The target is a pyridoxamine 5'-phosphate oxidase family protein from Bacteroidota.

Target sequence: MKKEIIQFIKENKIASISCVDRDHKPYCFHCFYVFDEINNLLFFKSSLSTHHSKLLSNNPNIAGSILPDKMDFMALKGIQFTGTIIQSNFPHHINPELYYHKKLPLALAKPGHVWFAQLEMVKMSDNTNIFGKKLKWERSELVNI

Starting minibinder sequence: MKKEARKYAKEVVKRGKETNPYVRKFSDEDLKEIENGLFEIFPKLKSVEDIEKLIDSVENWDN

Predicted structure:
């Protein structure tokens, strides 16, 4: 993943995530997130009793977006992404609960399950300059680092 | 302000251990690192309840 995309994801803390119900209708929620740039994983915490947690347990496919925490119309940036919720431990044995809470200690104030999404595609618009810059990443790029 | 911030950071860690079973498995070193991170944010927040309100304002009301 290009450094500009990684830097933007790491600089911000809130994502909008959409998931899909049994009727294929979208449902959107907001969350704090933590990013693992090594494995391109996005972590978030939610109670299993939430509506979106029930939907994610049935359909792991997501899309979402991240906008800057602070508006700067001289340097507008944003990403959109797709991904898949992973419901079991990944082979590289990340402790998702520990990783999440070390990166976002405030999350200890509320109970919940730590979810993690494998990012599959990311598109970034960067309007810092006179003309916008478009960047794209796909998980298929990891095959041939 | 530092004394109160450390107190609140410790209270959040204590609450995290009580309400999240997986937190009890964290090492003492890792728990101290998390406490220190909380200590750094508490000068900006006045209480544990302020953190809960912050989380609730971002995360949906399905919780």
């Amino acid at each position: 993943m290009k450094k500009e995309i990684i830097q933007f994801i790491k600089e911000n803390k809130i994502a909008s995530i959409s998931c899909v119900d049994r009727d294929h209708k979208p449902y959107c929620f907001h969350c704090f997130y933590v990013f693992d740039e090594i494995n391109n994983l996005l972590f978030f915490k939610s109670s299993l009793s939430t509506h979106h947690s029930k939907l994610l347990s049935n359909n792991p496919n997501i899309a979402g977006s991240i906008l800057p925490d602070k508006m700067d119309f001289m340097a507008l940036k944003g990403i959109q992404f797709t991904g898949t919720i992973i419901q079991s431990n990944f082979p590289h044995h990340i402790n998702p609960e520990l990783y999440y809470h070390k990166k976002l200690p405030l999350a200890l104030a509320k109970p919940g399950h730590v979810w993690f999404a494998q990012l599959e595609m990311v598109k970034m618009s960067d309007n810092t300059n006179i003309f916008g810059k478009k960047l794209k990443w796909e998980r298929s790029e990891l095959v041939n680092i | 302000m530092k004394k109160e911030a450390r107190k609140y950071a410790k209270e959040v860690v204590k609450r995290g251990k009580e309400t999240n079973p997986y937190v009890r498995k964290f090492s003492d070193e890792d728990l101290k690192e998390i406490e220190n991170g909380l200590f750094e944010i508490f000068p900006k927040l006045k209480s544990v309840e302020d953190i809960e309100k912050l989380i609730d304002s971002v995360e949906n009301w399905d919780n």

All structures and outcomes here come from computer predictions, and none is measured.

The first candidate carries the mutation E33L in the binder's third helix, where E33 lies against target K102 and forms a salt bridge with it. Predicted affinity is essentially unchanged, so the starting sequence remains the working design. Leucine only grazes the lysine, which suggests that this charge pair contributes little.

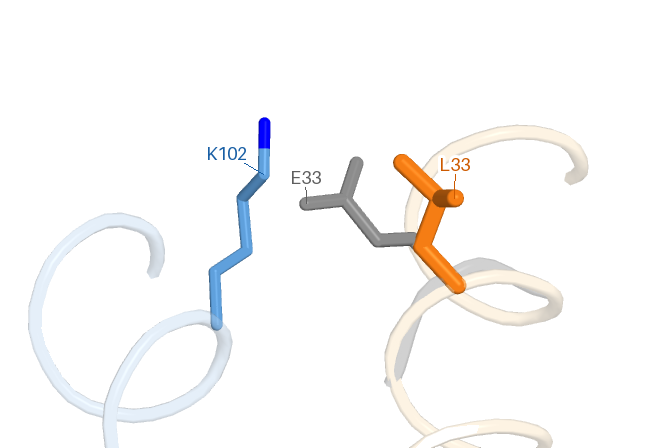
E33L beside target K102, with the old side chain in gray, the new one in orange and the target in blue. Throughout, dashed lines are the polar contacts of just the one model drawn; the description keeps to bonds found in a majority of the models.

F26Y and I34Y come next. Binder F26, in a loop, rests on target E97 and L98, while I34, in helix 3, meets target H101, K102, P105 and L108. The pair scores far below the working design and is dropped. No reliable bound arrangement emerges. Either site may lack room for a larger, more polar side chain.

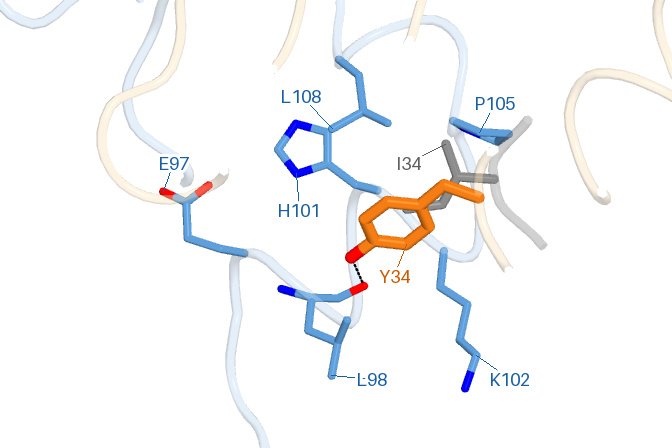
I34Y with target E97, L98, H101, K102, P105 and L108.

Y22M is paired with I55A. In helix 2, Y22 touches target E97 and H101 and hydrogen-bonds to the backbone of G112; in helix 4, I55 touches target L106 and K110. This candidate underperforms in silico and is set aside. Its placement is uncertain, but methionine lacks the tyrosine hydroxyl and alanine offers less nonpolar surface, so either loss could matter.

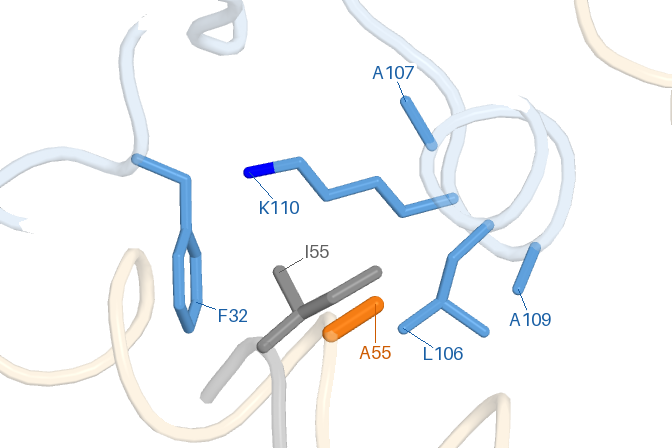
I55A with target F32, L106, A107, A109 and K110.

R6K changes a helix 1 residue with no stable target contact, and N20Q lengthens a loop residue that touches target P111 and hydrogen-bonds to the G112 backbone. Together they are predicted to strengthen binding, and both enter the working design. Q20 stays against target P111 and now hydrogen-bonds to K45 and the L108 backbone. Binder V13 gains contact with target L108 as binder I34 loses it. Glutamine's longer reach is a plausible cause, though neither mutation is tested alone.

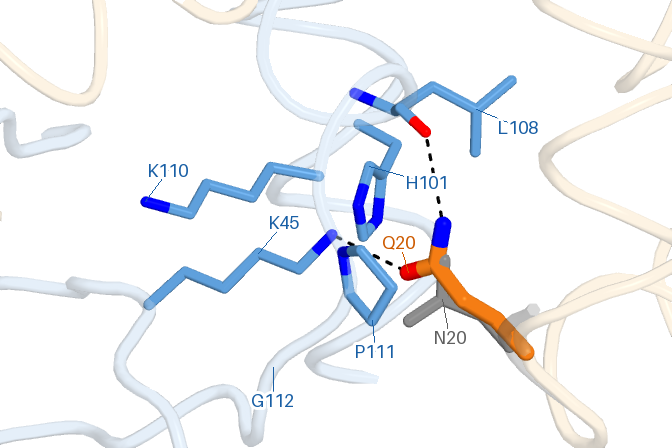
N20Q with target K45, L108, P111 and G112.

D30W and D62N each remove a negative charge. D30, in helix 3, touches target L98 and forms a salt bridge with K102; D62, in the binder's tail, hydrogen-bonds to target Y27, H51 and H52 and lies against T50. Predicted affinity is much lower, and neither is kept. The binder cannot be placed with confidence, leaving lost charge and tryptophan's bulk as possible explanations.

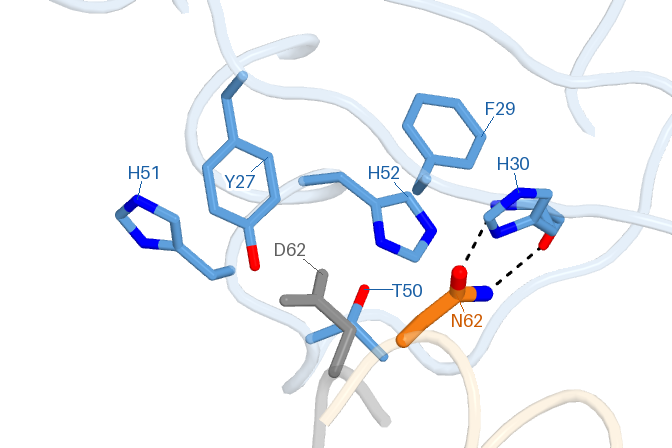
D62N with target Y27, T50, H51 and H52.

G16T adds a side chain in helix 1, where glycine just brushes target L108. It is expected to hurt binding badly, so glycine stays. Threonine presses against that leucine, but binder V13 and V23 both lose contact with it. The space left by glycine probably lets the leucine settle among the valines.

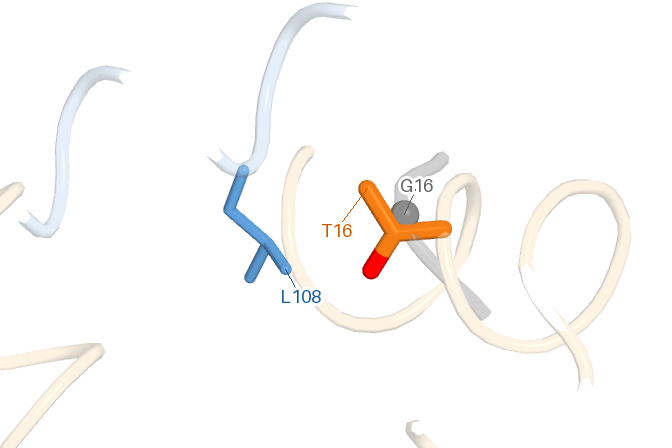
G16T beside target L108.

The next candidate combines L38I, at a helix 3 residue resting on target P105, with K46P, at a loop residue without a lasting target contact. It underperforms by a wide margin in silico and is discarded. There is no dependable complex to inspect. Proline may distort the loop by restricting its backbone, but this pair alone cannot assign the blame.

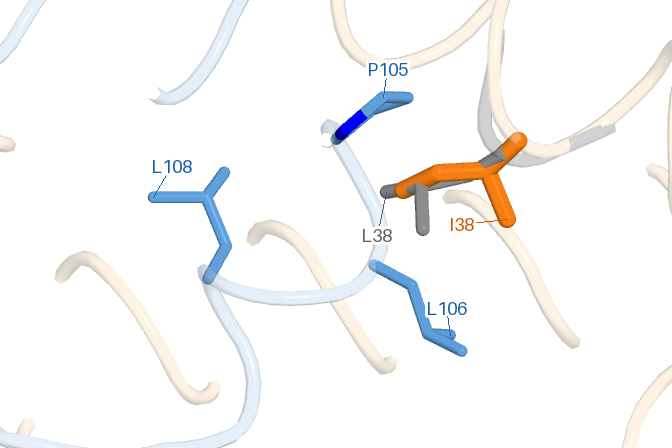
L38I with target P105, L106 and L108.

F39Y in helix 3 and W61Y in the tail replace aromatic residues that have no consistent partner on the target. The candidate scores level with the working design and is not adopted. Y39 remains unengaged, while Y61 meets target F29, S46, T50 and H52 and hydrogen-bonds to the H30 backbone. Added contacts evidently need not raise predicted affinity.

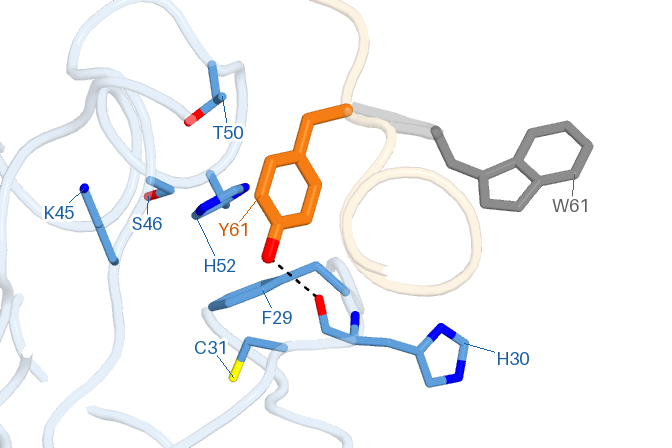
W61Y with target F29, H30, S46, T50 and H52.

Q20Y replaces the glutamine that bonds to target K45 and L108, and I34V shortens the side chain lying on target H101, K102 and P105. These mutations are predicted to weaken binding greatly and are rejected. The modelled position is unreliable. Tyrosine may be unable to reproduce glutamine's hydrogen bonds, or valine may leave a gap.

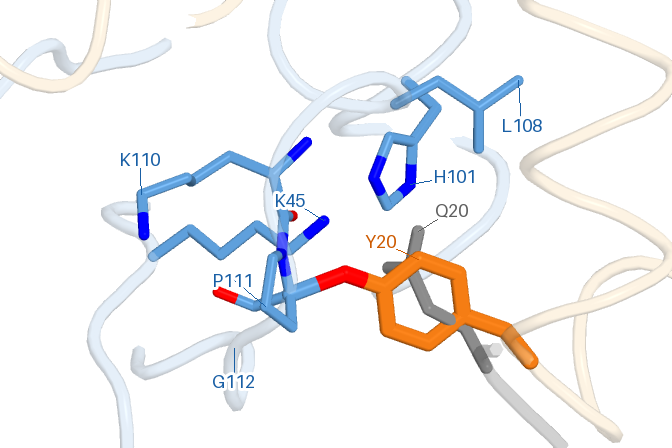
Q20Y with target K45, L108, P111 and G112.

L38I returns, this time with E11L. Binder L38 touches target P105, whereas E11, in helix 1, makes no stable contact. The candidate outperforms the working design in silico and replaces it. The binder shifts: I38 touches both target P105 and L106, binder F42 and L54 also reach L106, and binder D30 settles against target K102. Binder I51 and I55 leave target L106, and I51 also leaves target A109. This repacking may explain the gain, though neither mutation can be credited alone. K46P now looks the likelier cause of the earlier setback.

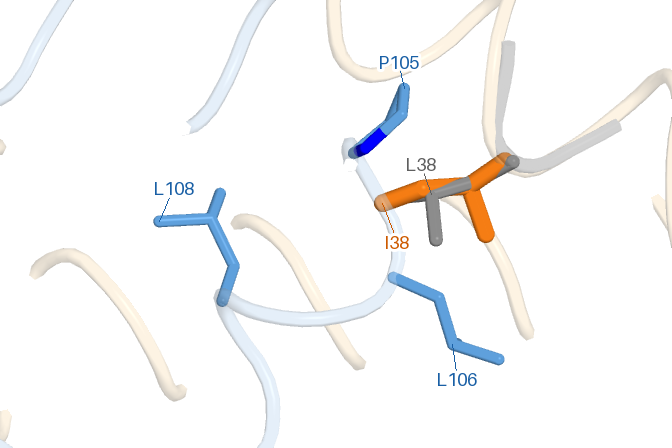
L38I with target P105, L106 and L108.

P43L alters a helix 3 proline that has no persistent contact with the target. Predicted affinity is higher, and the mutation is carried forward. Leucine makes no such contact either, so the interface does not explain the result. Replacing proline may steady the helix that presents binder I34, I38 and F42.

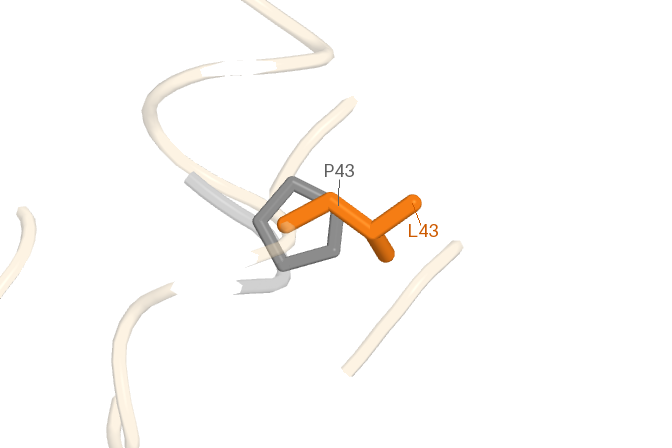
P43L, with no target residue near enough to be drawn.

I38L restores leucine where isoleucine meets target P105 and L106. The change is neutral in silico, and I38 stays. Leucine keeps both partners, although binder I41 loses touch with target L106. Either isomer seems to fit, which hints that E11L contributed to the earlier gain.

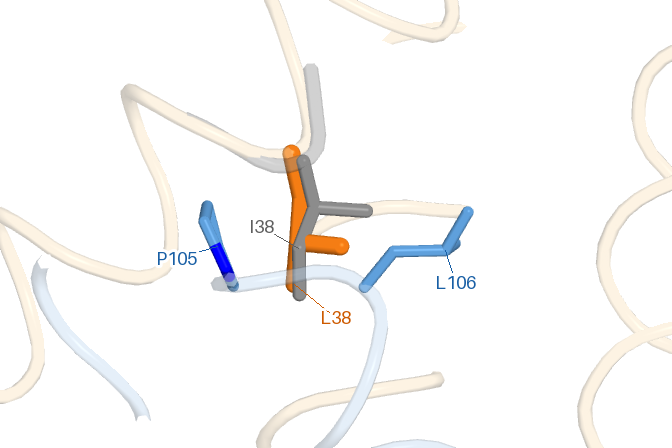
I38L with target P105 and L106.

D62R reverses the charge of a tail residue that, in the current working design, no longer holds on to the target. Predicted affinity hardly moves, and D62 is retained. Arginine ends up near the similarly charged target K110, a repulsion that a flexible tail can perhaps accommodate.

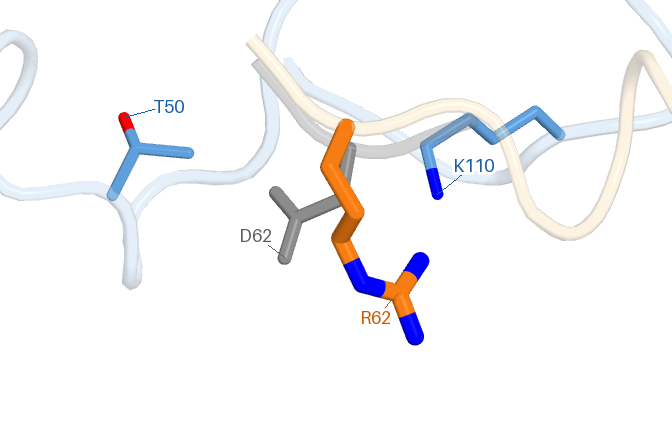
D62R with target T50 and K110.

F26V shrinks the loop residue covering target E97 and L98, while D30E extends the acid that touches target L98 and pairs with K102. The candidate scores below the working design and is dropped. V26 only skims target L98, and E30 keeps that contact but loses the salt bridge. Binder Y22 trades its hydrogen bond to target G112 for one to H101, and binder V13 and V23 come away from target L108. The local changes appear to unsettle the neighboring contacts.

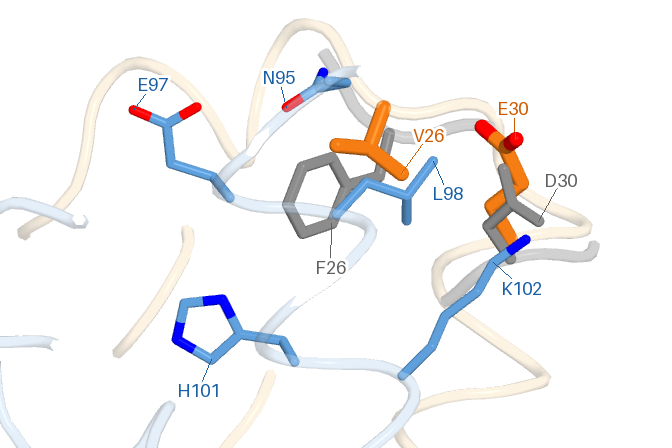
D30E and F26V with target N95, E97, L98, H101 and K102.

I38W enlarges the residue on target P105 and L106. It comes with E59K in helix 4, where E59 touches target A109 and hydrogen-bonds through its backbone to target K110. The combination is expected to hurt binding severely and is not kept. K59 preserves those contacts, and W38 adds target A109 and a hydrogen bond to the P105 backbone. However, binder V12, D30 and F42 lose their packing against target A109, K102 and L106, respectively. Tryptophan may crowd out its neighbors, and a positive charge near target K110 may also be costly.

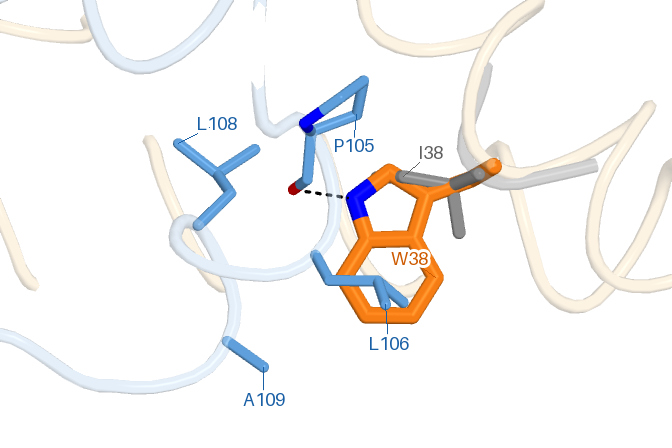
I38W with target P105, L106, L108 and A109.

E33A trims away the helix 3 glutamate paired with target K102. The candidate scores about the same as the working design, which stands. Alanine makes no lasting contact, and binder D30 stops packing against that lysine. As with E33L, the salt bridge from position 33 appears dispensable.

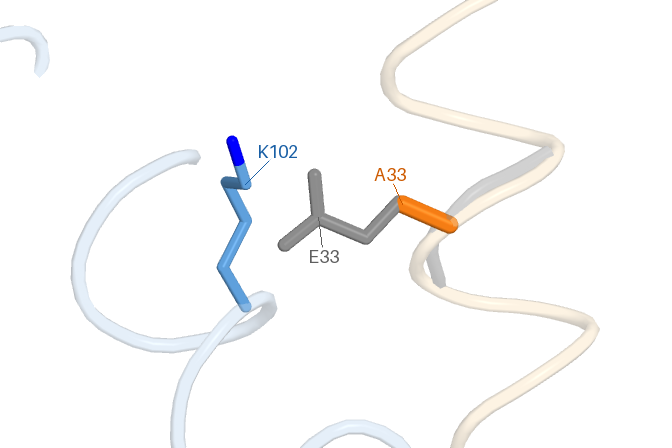
E33A beside target K102.

F26N replaces the ring on target E97 and L98, and N63S shortens the binder's terminal residue, which touches target H52 and hydrogen-bonds to S46 and the H30 backbone. Predicted affinity is lower, so neither is adopted. N26 makes only glancing contact with target N95 and L98, while S63 keeps just the bond to target S46. Lost nonpolar cover at position 26 would agree with the F26V candidate, but the tail could also contribute.

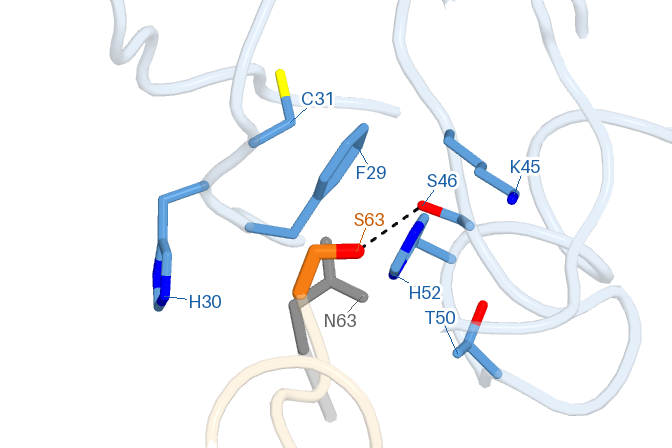
N63S with target H30, S46 and H52.

D30W is now combined with V58E. Binder D30 touches target L98 and pairs with K102, and V58, in helix 4, sits on target L106 and A109. This candidate scores far below the working design and is rejected. W30 still touches both partners but cannot form a salt bridge, and E58 has no stable contact. Binder E33 loses target K102 and binder E59 loses target A109, although the tail's W61 and D62 gain target I14 and H52, respectively. Placing a charge on a nonpolar patch and leaving the lysine unpaired are both plausible costs.

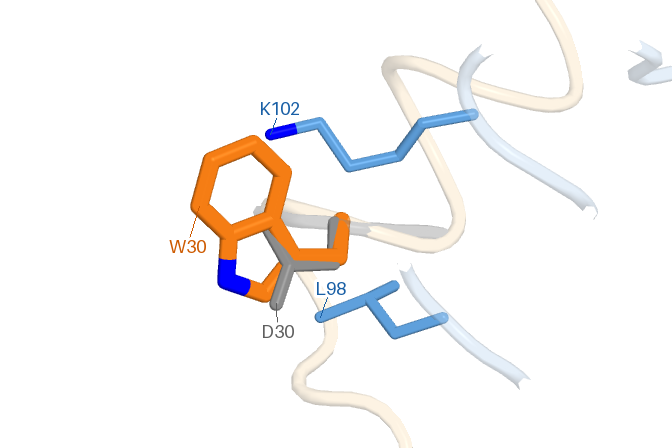
D30W with target L98 and K102.

The best design overall carries R6K, E11L, N20Q, L38I and P43L. It scores far above the start, and its interface is predicted with confidence.

Final sequence: MKKEAKKYAKLVVKRGKETQPYVRKFSDEDLKEIENGIFEIFLKLKSVEDIEKLIDSVENWDN

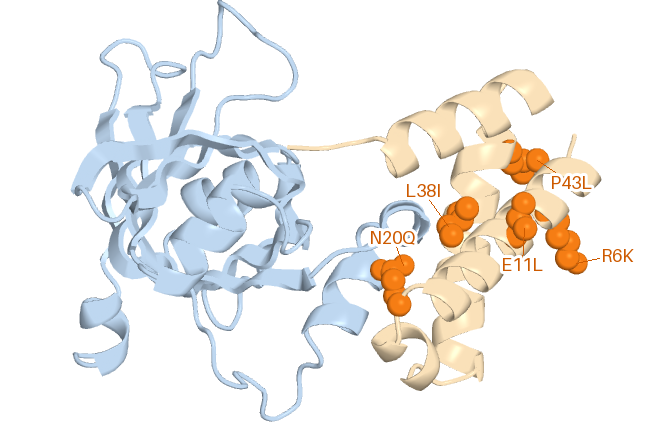
The final complex, with the target in pale blue, the binder in pale orange and side chains that differ from the start as orange spheres.

For this target, the predictions favor closely fitted nonpolar side chains around its P105, L106, L108 and A109. Binder V12, V13, V23, I34, I38, I41, F42, L54 and V58 supply them, with glycine leaving room at 16 and either isoleucine or leucine serving at 38. Beside that patch, they favor aromatic binder residues at 22 and 26 over target E97, L98 and H101, glutamine at binder position 20 to reach target K45, and aspartate at binder position 30 to pair with target K102, although these preferences rest on paired mutations. Leucine is preferred to proline at binder position 43, while positions 33 and 62 look tolerant. The changes to avoid are added bulk at 16 and, less certainly, large aromatics at 20, 30, 34 or 38, small residues at 26, proline at 46 and a negative charge at 58.